Stepwise edits to an antibody Fv against a heme-binding protein

The target was a heme-binding protein.

Target sequence: MSTTIKTLQLADARRIIAAATKKAEEIKQPMCIAVADAGGNLLAFERMENAWMGSIDISQKKAWTSRAFDIETGQLAAHSQSGGQFFGIHASNDGKVMIFAGGIPIKQDDKVIGSIGVSGGSGEQDHSVAEAGAAAF

Starting Fv, with VH and VL each numbered sequentially: VH: EVQLVQSGGGLVQPGRSLRLSCTASGFTFDDYAISWVRQAPGKGLEWVGFIRTKANGGTTEYAASVKGRFTISRDDSKSIAYLQMNSLKTEDTAVYYCTRLMFMFDYWGQGTLVTVSS VL: DVVMTQSPLSLPVTPGEPASISCRSSQSLSTDYYVTSVDWYLQKPGQSPQLLIYLTSNRASGVPDRFSGSGSGTDFTLKISRVEAEDVGVYYCMQLDGDGKYTFGPGTKVDIK

Predicted complex (target, then binder):
Amino acid sequence: MSTTIKTLQLADARRIIAAATKKAEEIKQPMCIAVADAGGNLLAFERMENAWMGSIDISQKKAWTSRAFDIETGQLAAHSQSGGQFFGIHASNDGKVMIFAGGIPIKQDDKVIGSIGVSGGSGEQDHSVAEAGAAAF
Amino acid sequence: EVQLVQSGGGLVQPGRSLRLSCTASGFTFDDYAISWVRQAPGKGLEWVGFIRTKANGGTTEYAASVKGRFTISRDDSKSIAYLQMNSLKTEDTAVYYCTRLMFMFDYWGQGTLVTVSS
Amino acid sequence: DVVMTQSPLSLPVTPGEPASISCRSSQSLSTDYYVTSVDWYLQKPGQSPQLLIYLTSNRASGVPDRFSGSGSGTDFTLKISRVEAEDVGVYYCMQLDGDGKYTFGPGTKVDIK
């Protein structure tokens, strides 16, 4: 027996990225912004001018991580410190698990339907840009 | 249905030992850490410790108040977690809960009373 | 060592009215690496604790939408938009510290007036 899941569509992803981009511009921090669908697959991506090249990969992995565990990457990080139950999780999945802020799951009706991942500044800046994007859904 | 069924409590004198058991059903026991939380009569909740999954090393963490005296273990083949309590003190008197741990304590056993008194 | 406080410690309520419980941590654990969150548990009279809210704002399965959680840093809040008789019990907040230790607040007893 199979089930149905809801997922973000491209139009949703574009709206999310536009809002995240606006926030990144307001704080004057160039970002890479990735939106993943319910399967954790990249749906849309934007690299702002002068955003770090390394943030291309990291933003996408933050989006993936947030959907893979249905948690903000900053919250996952708290459980992944030495002494925490998930210490070492960042070495799993061939290094795809990002344990620092900037990834946020996107929900509809208490179900995760996709995610956003942001990289290019401090953890706080990455998170605030991701929040602005997620709120636009 | 997720269930955690506890056993092994009772009345015991200070300095003695007691072992509590927590039998799990309704989920894949091997995939979850197990934690113990206690509640002294009329008081709040106090975390005791947890044991990681075997995949995450099978290691344990303890609250300072019990470290060195209590040992948490698991038998994945039987889906049972244990709390071995040695050198018991009167301040260890509490209802002991086992709970399933992911990012939070999502399912709790019924609780087992341990009374430590002369 | 993190100390959690709750306010109020006792909260008499009238059914149908809103209720709010505050939880405060002695230290913020938020860094550029991770973000502090709290969980909320309800212990009804004679029962084991049950999860209500996890990771600050997520409702556990089967928890009515009248329950909501919010907060950041050192300050967190549980709100009940319209209290019902079955909401009676002791509400505990809980925080994971940076060393992998869990600390509960002292509890807030919610009773019907």

All structures and effects on binding described here were computed, not measured.

In step 1, VH R52G with VL G98D was predicted to weaken recognition of the target. VH R52 had hydrogen-bonded to the backbone of target G83 and G84 and rested against Q85. Glycine, lacking a side chain, kept none of this, which probably outweighed a new bond from VH N56 to target Q85. VL D98 made no stable contact. The starting Fv remained the working design.

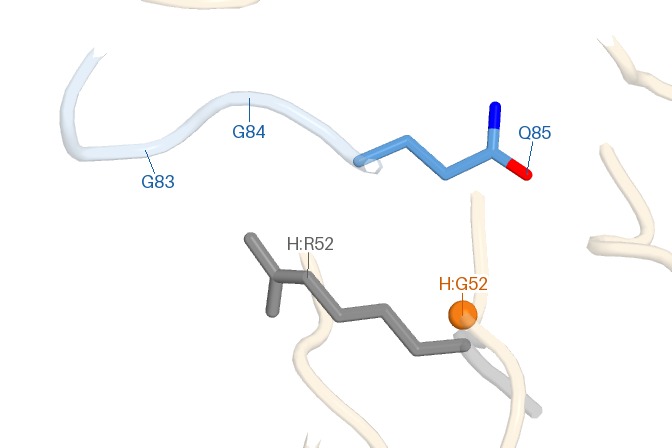
VH R52G beside target G83, G84 and Q85, with the old side chain gray, the new one orange and target residues blue. In every panel, a dashed line is a polar contact in that particular model; the description keeps to bonds found in a majority of the models.

In step 2, the VH R52S and L101H variant was expected to bind less tightly than the working design. Serine, too short to replace arginine, only grazed target Q85, and histidine lost the leucine's packing and backbone hydrogen bond there. Gains elsewhere, including a backbone bond between VL Y33 and target A101, apparently did not compensate. Neither edit was kept.

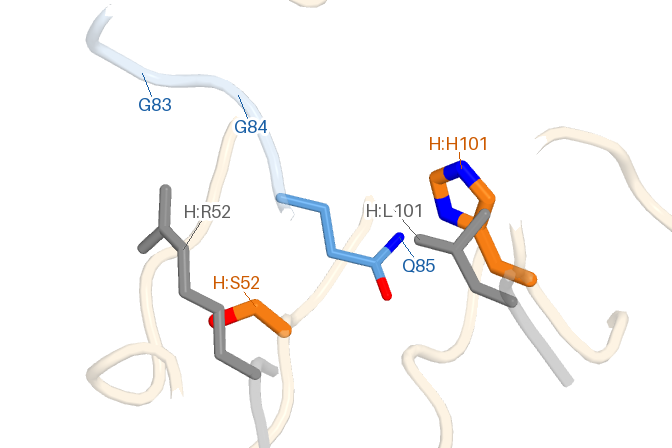
VH R52S and L101H with target G83, G84 and Q85.

In step 3, VH F103L with VL L96E and D99P left the modelled hold much looser. VH F103 had nestled among target I71, L76, H79 and F86, and VL L96 against H79. Shrinking one hydrophobic side chain and charging the other may have disrupted this patch, but the variant could not be placed reliably and was dropped.

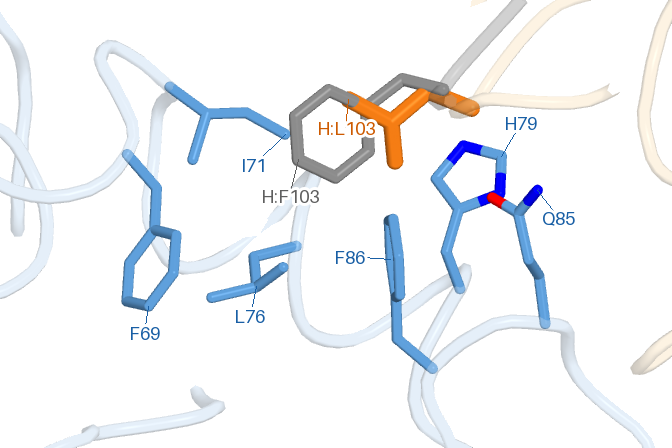
VH F103L with target F69, I71, L76, H79, Q85 and F86.

In step 4, with VL Y33I, N58Y and L96H, predicted recognition deteriorated sharply. VL Y33 had skimmed the target around F100, N58 had hydrogen-bonded to target K107, and L96 had met target H79. No dependable binding mode emerged to show which change mattered, and none was retained.

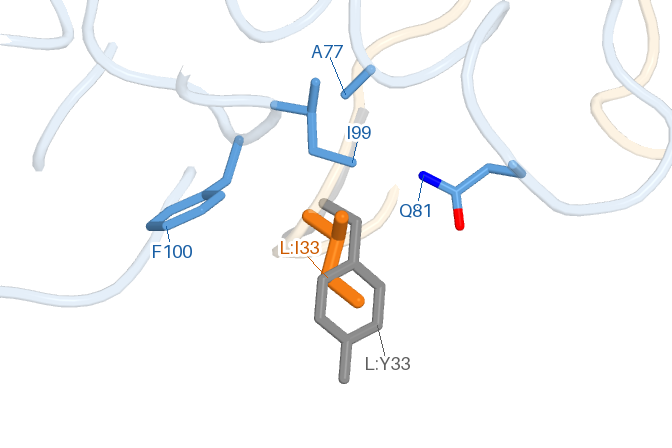
VL Y33I with target A77, Q81, I99 and F100.

In step 5, the VH A33L and VL R59N variant was predicted to bind far less tightly and was discarded. Leucine may have crowded target Q85 where alanine had fitted, and neutral asparagine could not reproduce the arginine's salt bridge to target D110. The uncertain structure left both explanations tentative.

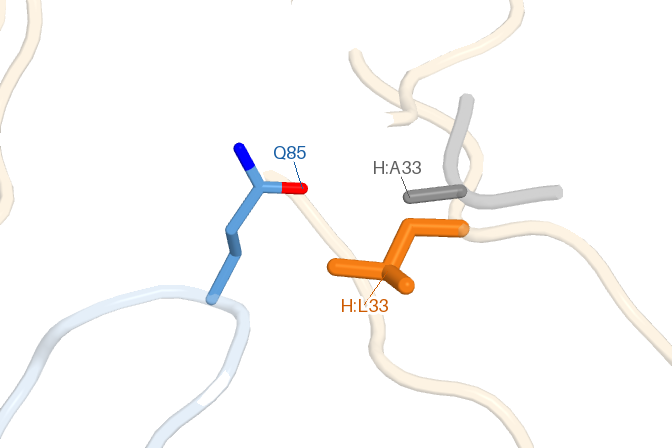
VH A33L with target Q85.

In step 6, VH M102K and F103Y with VL V35T tightened the computed hold. Tyrosine kept the ring contacts with target I71, H79 and F86, though not L76, and added a hydrogen bond to the F69 backbone, a plausible source of the gain. VH K102 retained its backbone bond to target Q85 but lost contact with F86, while VL T35 met target G74 as valine had. This variant became the working design.

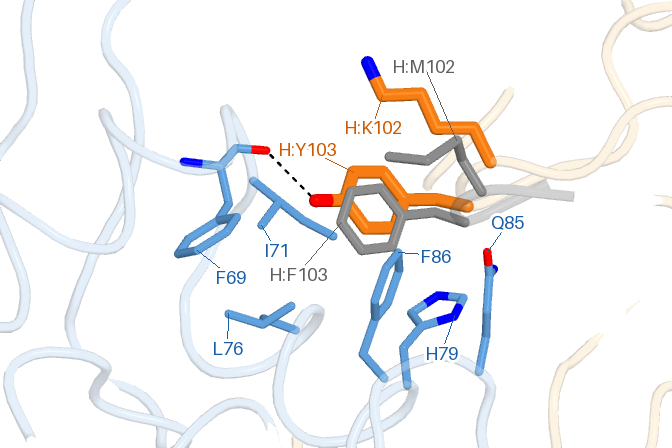
VH F103Y and M102K with target F69, I71, L76, H79, Q85 and F86.

In step 7, VL T36P with D99K improved predicted recognition. VL position 36 had no stable contact before or after, and position 99 still only brushed target S82 and G83, so the contacts did not explain the gain. Proline may have stiffened CDR-L1. Both edits were carried forward.

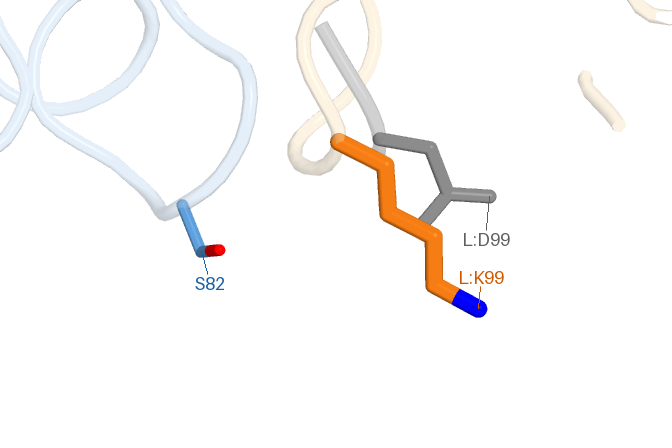
VL D99K with target S82.

In step 8, the VL Y34W, L96T and Y102G variant was expected to bind much less tightly. VL Y34 had lain against target A77 and Q81, L96 against A78 and H79, and Y102 lightly against H79. Enlarging the first and shortening the others may have spoiled the fit to this helix, although the resulting complex was too uncertain to tell. The edits were set aside.

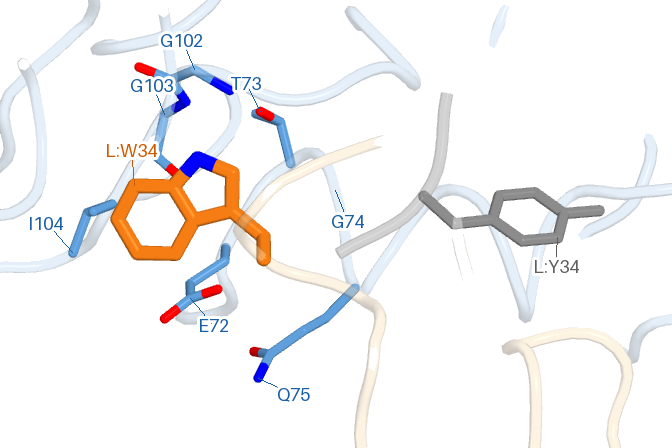
VL Y34W, laid onto the earlier design's pose, with target E72, T73, G74, Q75, G102, G103 and I104.

In step 9, VH L101S with VL D32H and T35K loosened the modelled hold. VL K35 kept the target G74 contacts and added a salt bridge to E72 and a hydrogen bond to H127. However, VL H32 lost the aspartate's bond to the target G123 backbone, VH S101 traded packing against target Q85 for a hydrogen bond, and VH R52 lost its bond to the Q85 backbone. The losses may have dominated, and the working design stood.

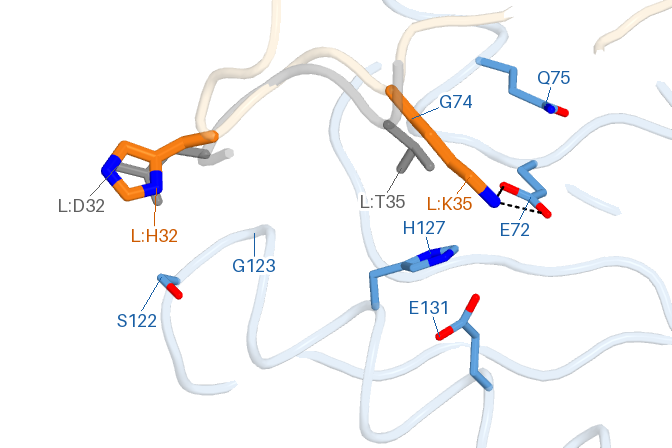
VL T35K and D32H with target E72, G74, Q75, S122, G123, H127 and E131.

In step 10, with VH Y103L and VL T35Y, predicted recognition declined. Leucine still touched target I71, H79 and F86 but had no hydroxyl to offer F69. VL Y35 hydrogen-bonded to target E72 and H127 but gave up the backbone pairing with G74, and contacts around Q85 shifted. Either lost bond could have contributed, and neither edit was adopted.

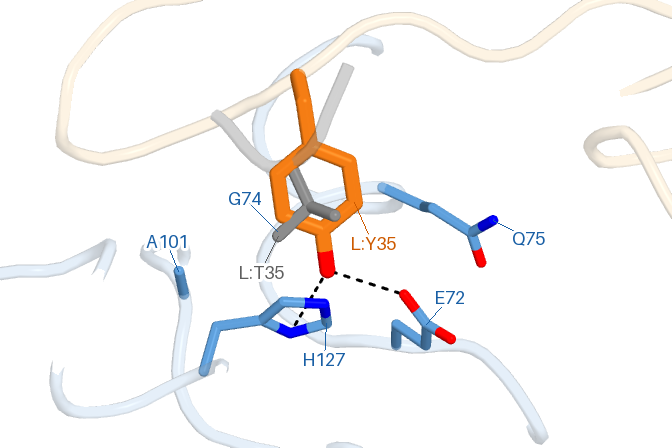
VL T35Y with target E72, G74, Q75, A101 and H127.

In step 11, the VL T35I and Y54I variant was predicted to bind less tightly. VL I35 left target G74 for Q75, A101 and H127, and framework position 54 lost its faint contact with target K107. VL N58 also released target K107, and VL L55 left target I71, suggesting an unfavorable shift of the light-chain loops. The working design was retained.

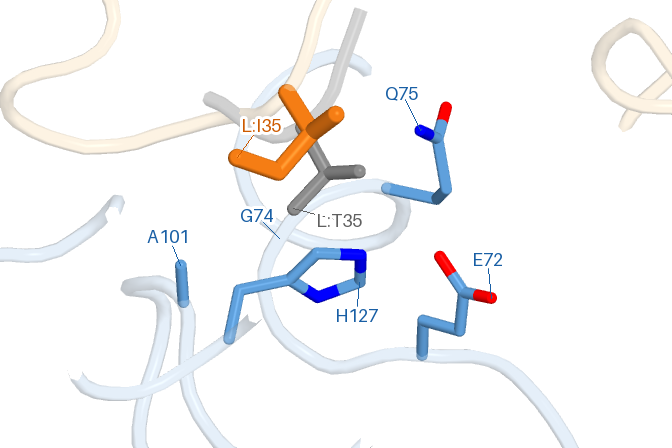
VL T35I with target E72, G74, Q75, A101 and H127.

In step 12, VL T31I, Y33R and T35N left the computed hold about as it was. Asparagine preserved the target G74 pairing while hydrogen-bonding to E72 and H127, and isoleucine made fuller contact with E124. Arginine lost the tyrosine's backbone bond to target A101, perhaps cancelling those gains. The edits were not carried forward.

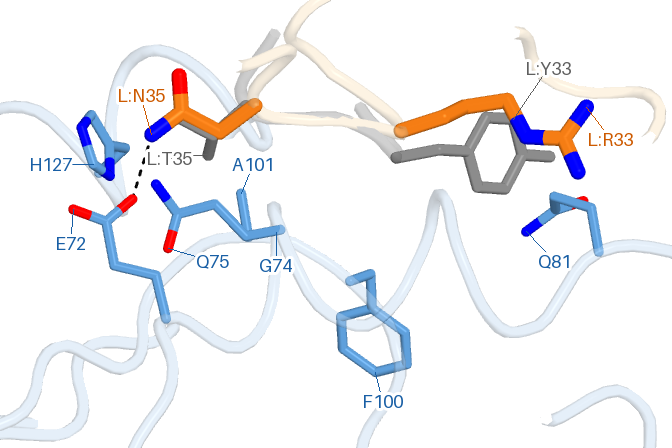
VL T35N and Y33R with target E72, G74, Q75, Q81, F100, A101 and H127.

In step 13, with VH F50W and Y103N and VL Y102H, predicted recognition fell steeply. Asparagine removed the ring that had met target I71, H79 and F86, tryptophan added bulk beside Q85, and histidine replaced a marginal contact with H79. Without a trustworthy complex the cause remained open, and the variant was dropped.

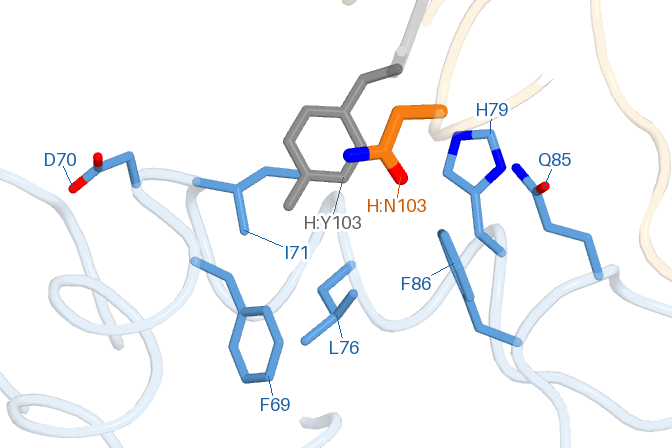
VH Y103N with target F69, D70, I71, L76, H79, Q85 and F86.

In step 14, the VH F50S, VL Y54T and VL G100T variant was expected to bind far less tightly. Serine removed the ring supporting target Q85, VL position 54 was shortened near target K107, and VL position 100 gained a side chain near target S82 to G84. Lost support or crowding was plausible, but the variant found no convincing placement and was discarded.

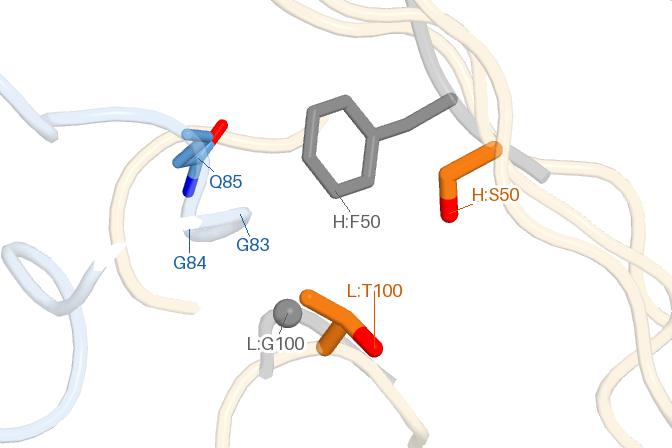
VL G100T and VH F50S with target G83, G84 and Q85.

In step 15, VL D32E, L96I and G98L tightened the predicted hold. Isoleucine preserved the contacts with target A78 and H79, and VL L98 reached target A78, whereas glycine had only skirted Q81 and S82. Glutamate lost the bond to target G123, but neighboring VL T31 gained one to target E124. The added contacts probably outweighed that loss, and all the edits were kept.

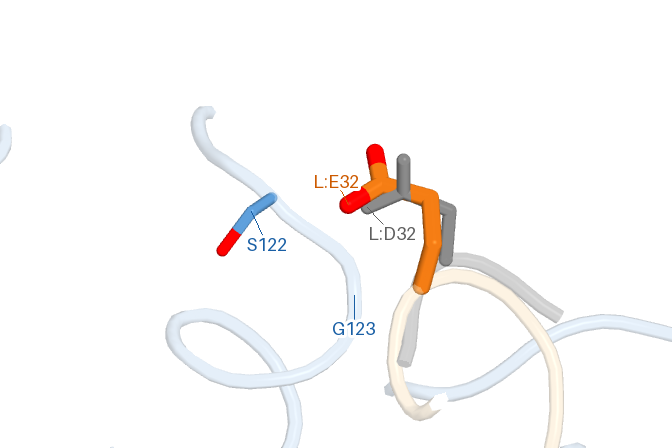
VL D32E with target S122 and G123.

The step 15 variant was the best overall, with a confidently modelled interface and far better predicted binding than the starting Fv. It carried VH M102K and F103Y and VL D32E, V35T, T36P, L96I, G98L and D99K.

Final sequence: VH: EVQLVQSGGGLVQPGRSLRLSCTASGFTFDDYAISWVRQAPGKGLEWVGFIRTKANGGTTEYAASVKGRFTISRDDSKSIAYLQMNSLKTEDTAVYYCTRLKYMFDYWGQGTLVTVSS VL: DVVMTQSPLSLPVTPGEPASISCRSSQSLSTEYYTPSVDWYLQKPGQSPQLLIYLTSNRASGVPDRFSGSGSGTDFTLKISRVEAEDVGVYYCMQIDLKGKYTFGPGTKVDIK

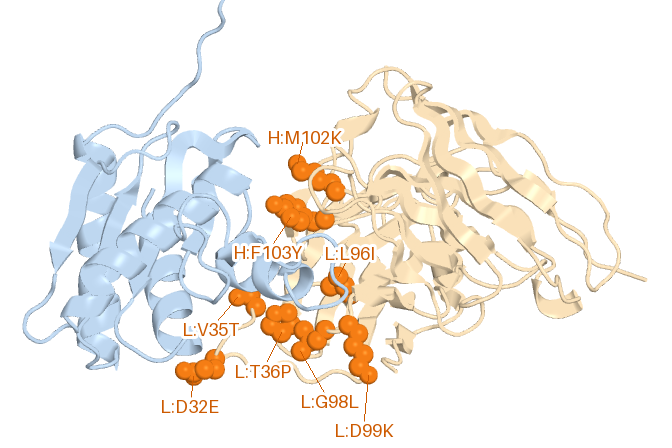
The final complex, with the target pale blue, the binder pale orange and side chains that differ from the start as orange spheres.

Because edits always came in groups, preferences at single positions remained inferences. At the target's G83 to Q85 loop, the predictions favored a long hydrogen-bond donor at VH R52, with small A33, aromatic F50 and aliphatic L101 around target Q85. At VH 103 they favored tyrosine, whose ring met target I71, H79 and F86 while its hydroxyl could reach the F69 backbone.

In the light chain, the predictions favored aliphatic residues at VL 96 and 98 against target A78 and H79, VL Y34 along the same helix, and a compact polar residue at VL 35, threonine or possibly asparagine, with its backbone paired to target G74. VL T31, Y33 and N58 completed the interface at target E124, A101 and K107. The computed results argued against shortening VH R52, removing the ring at VH 50 or 103, placing polar residues at VL 96, or putting bulkier side chains at VL 35, even ones that made new contacts.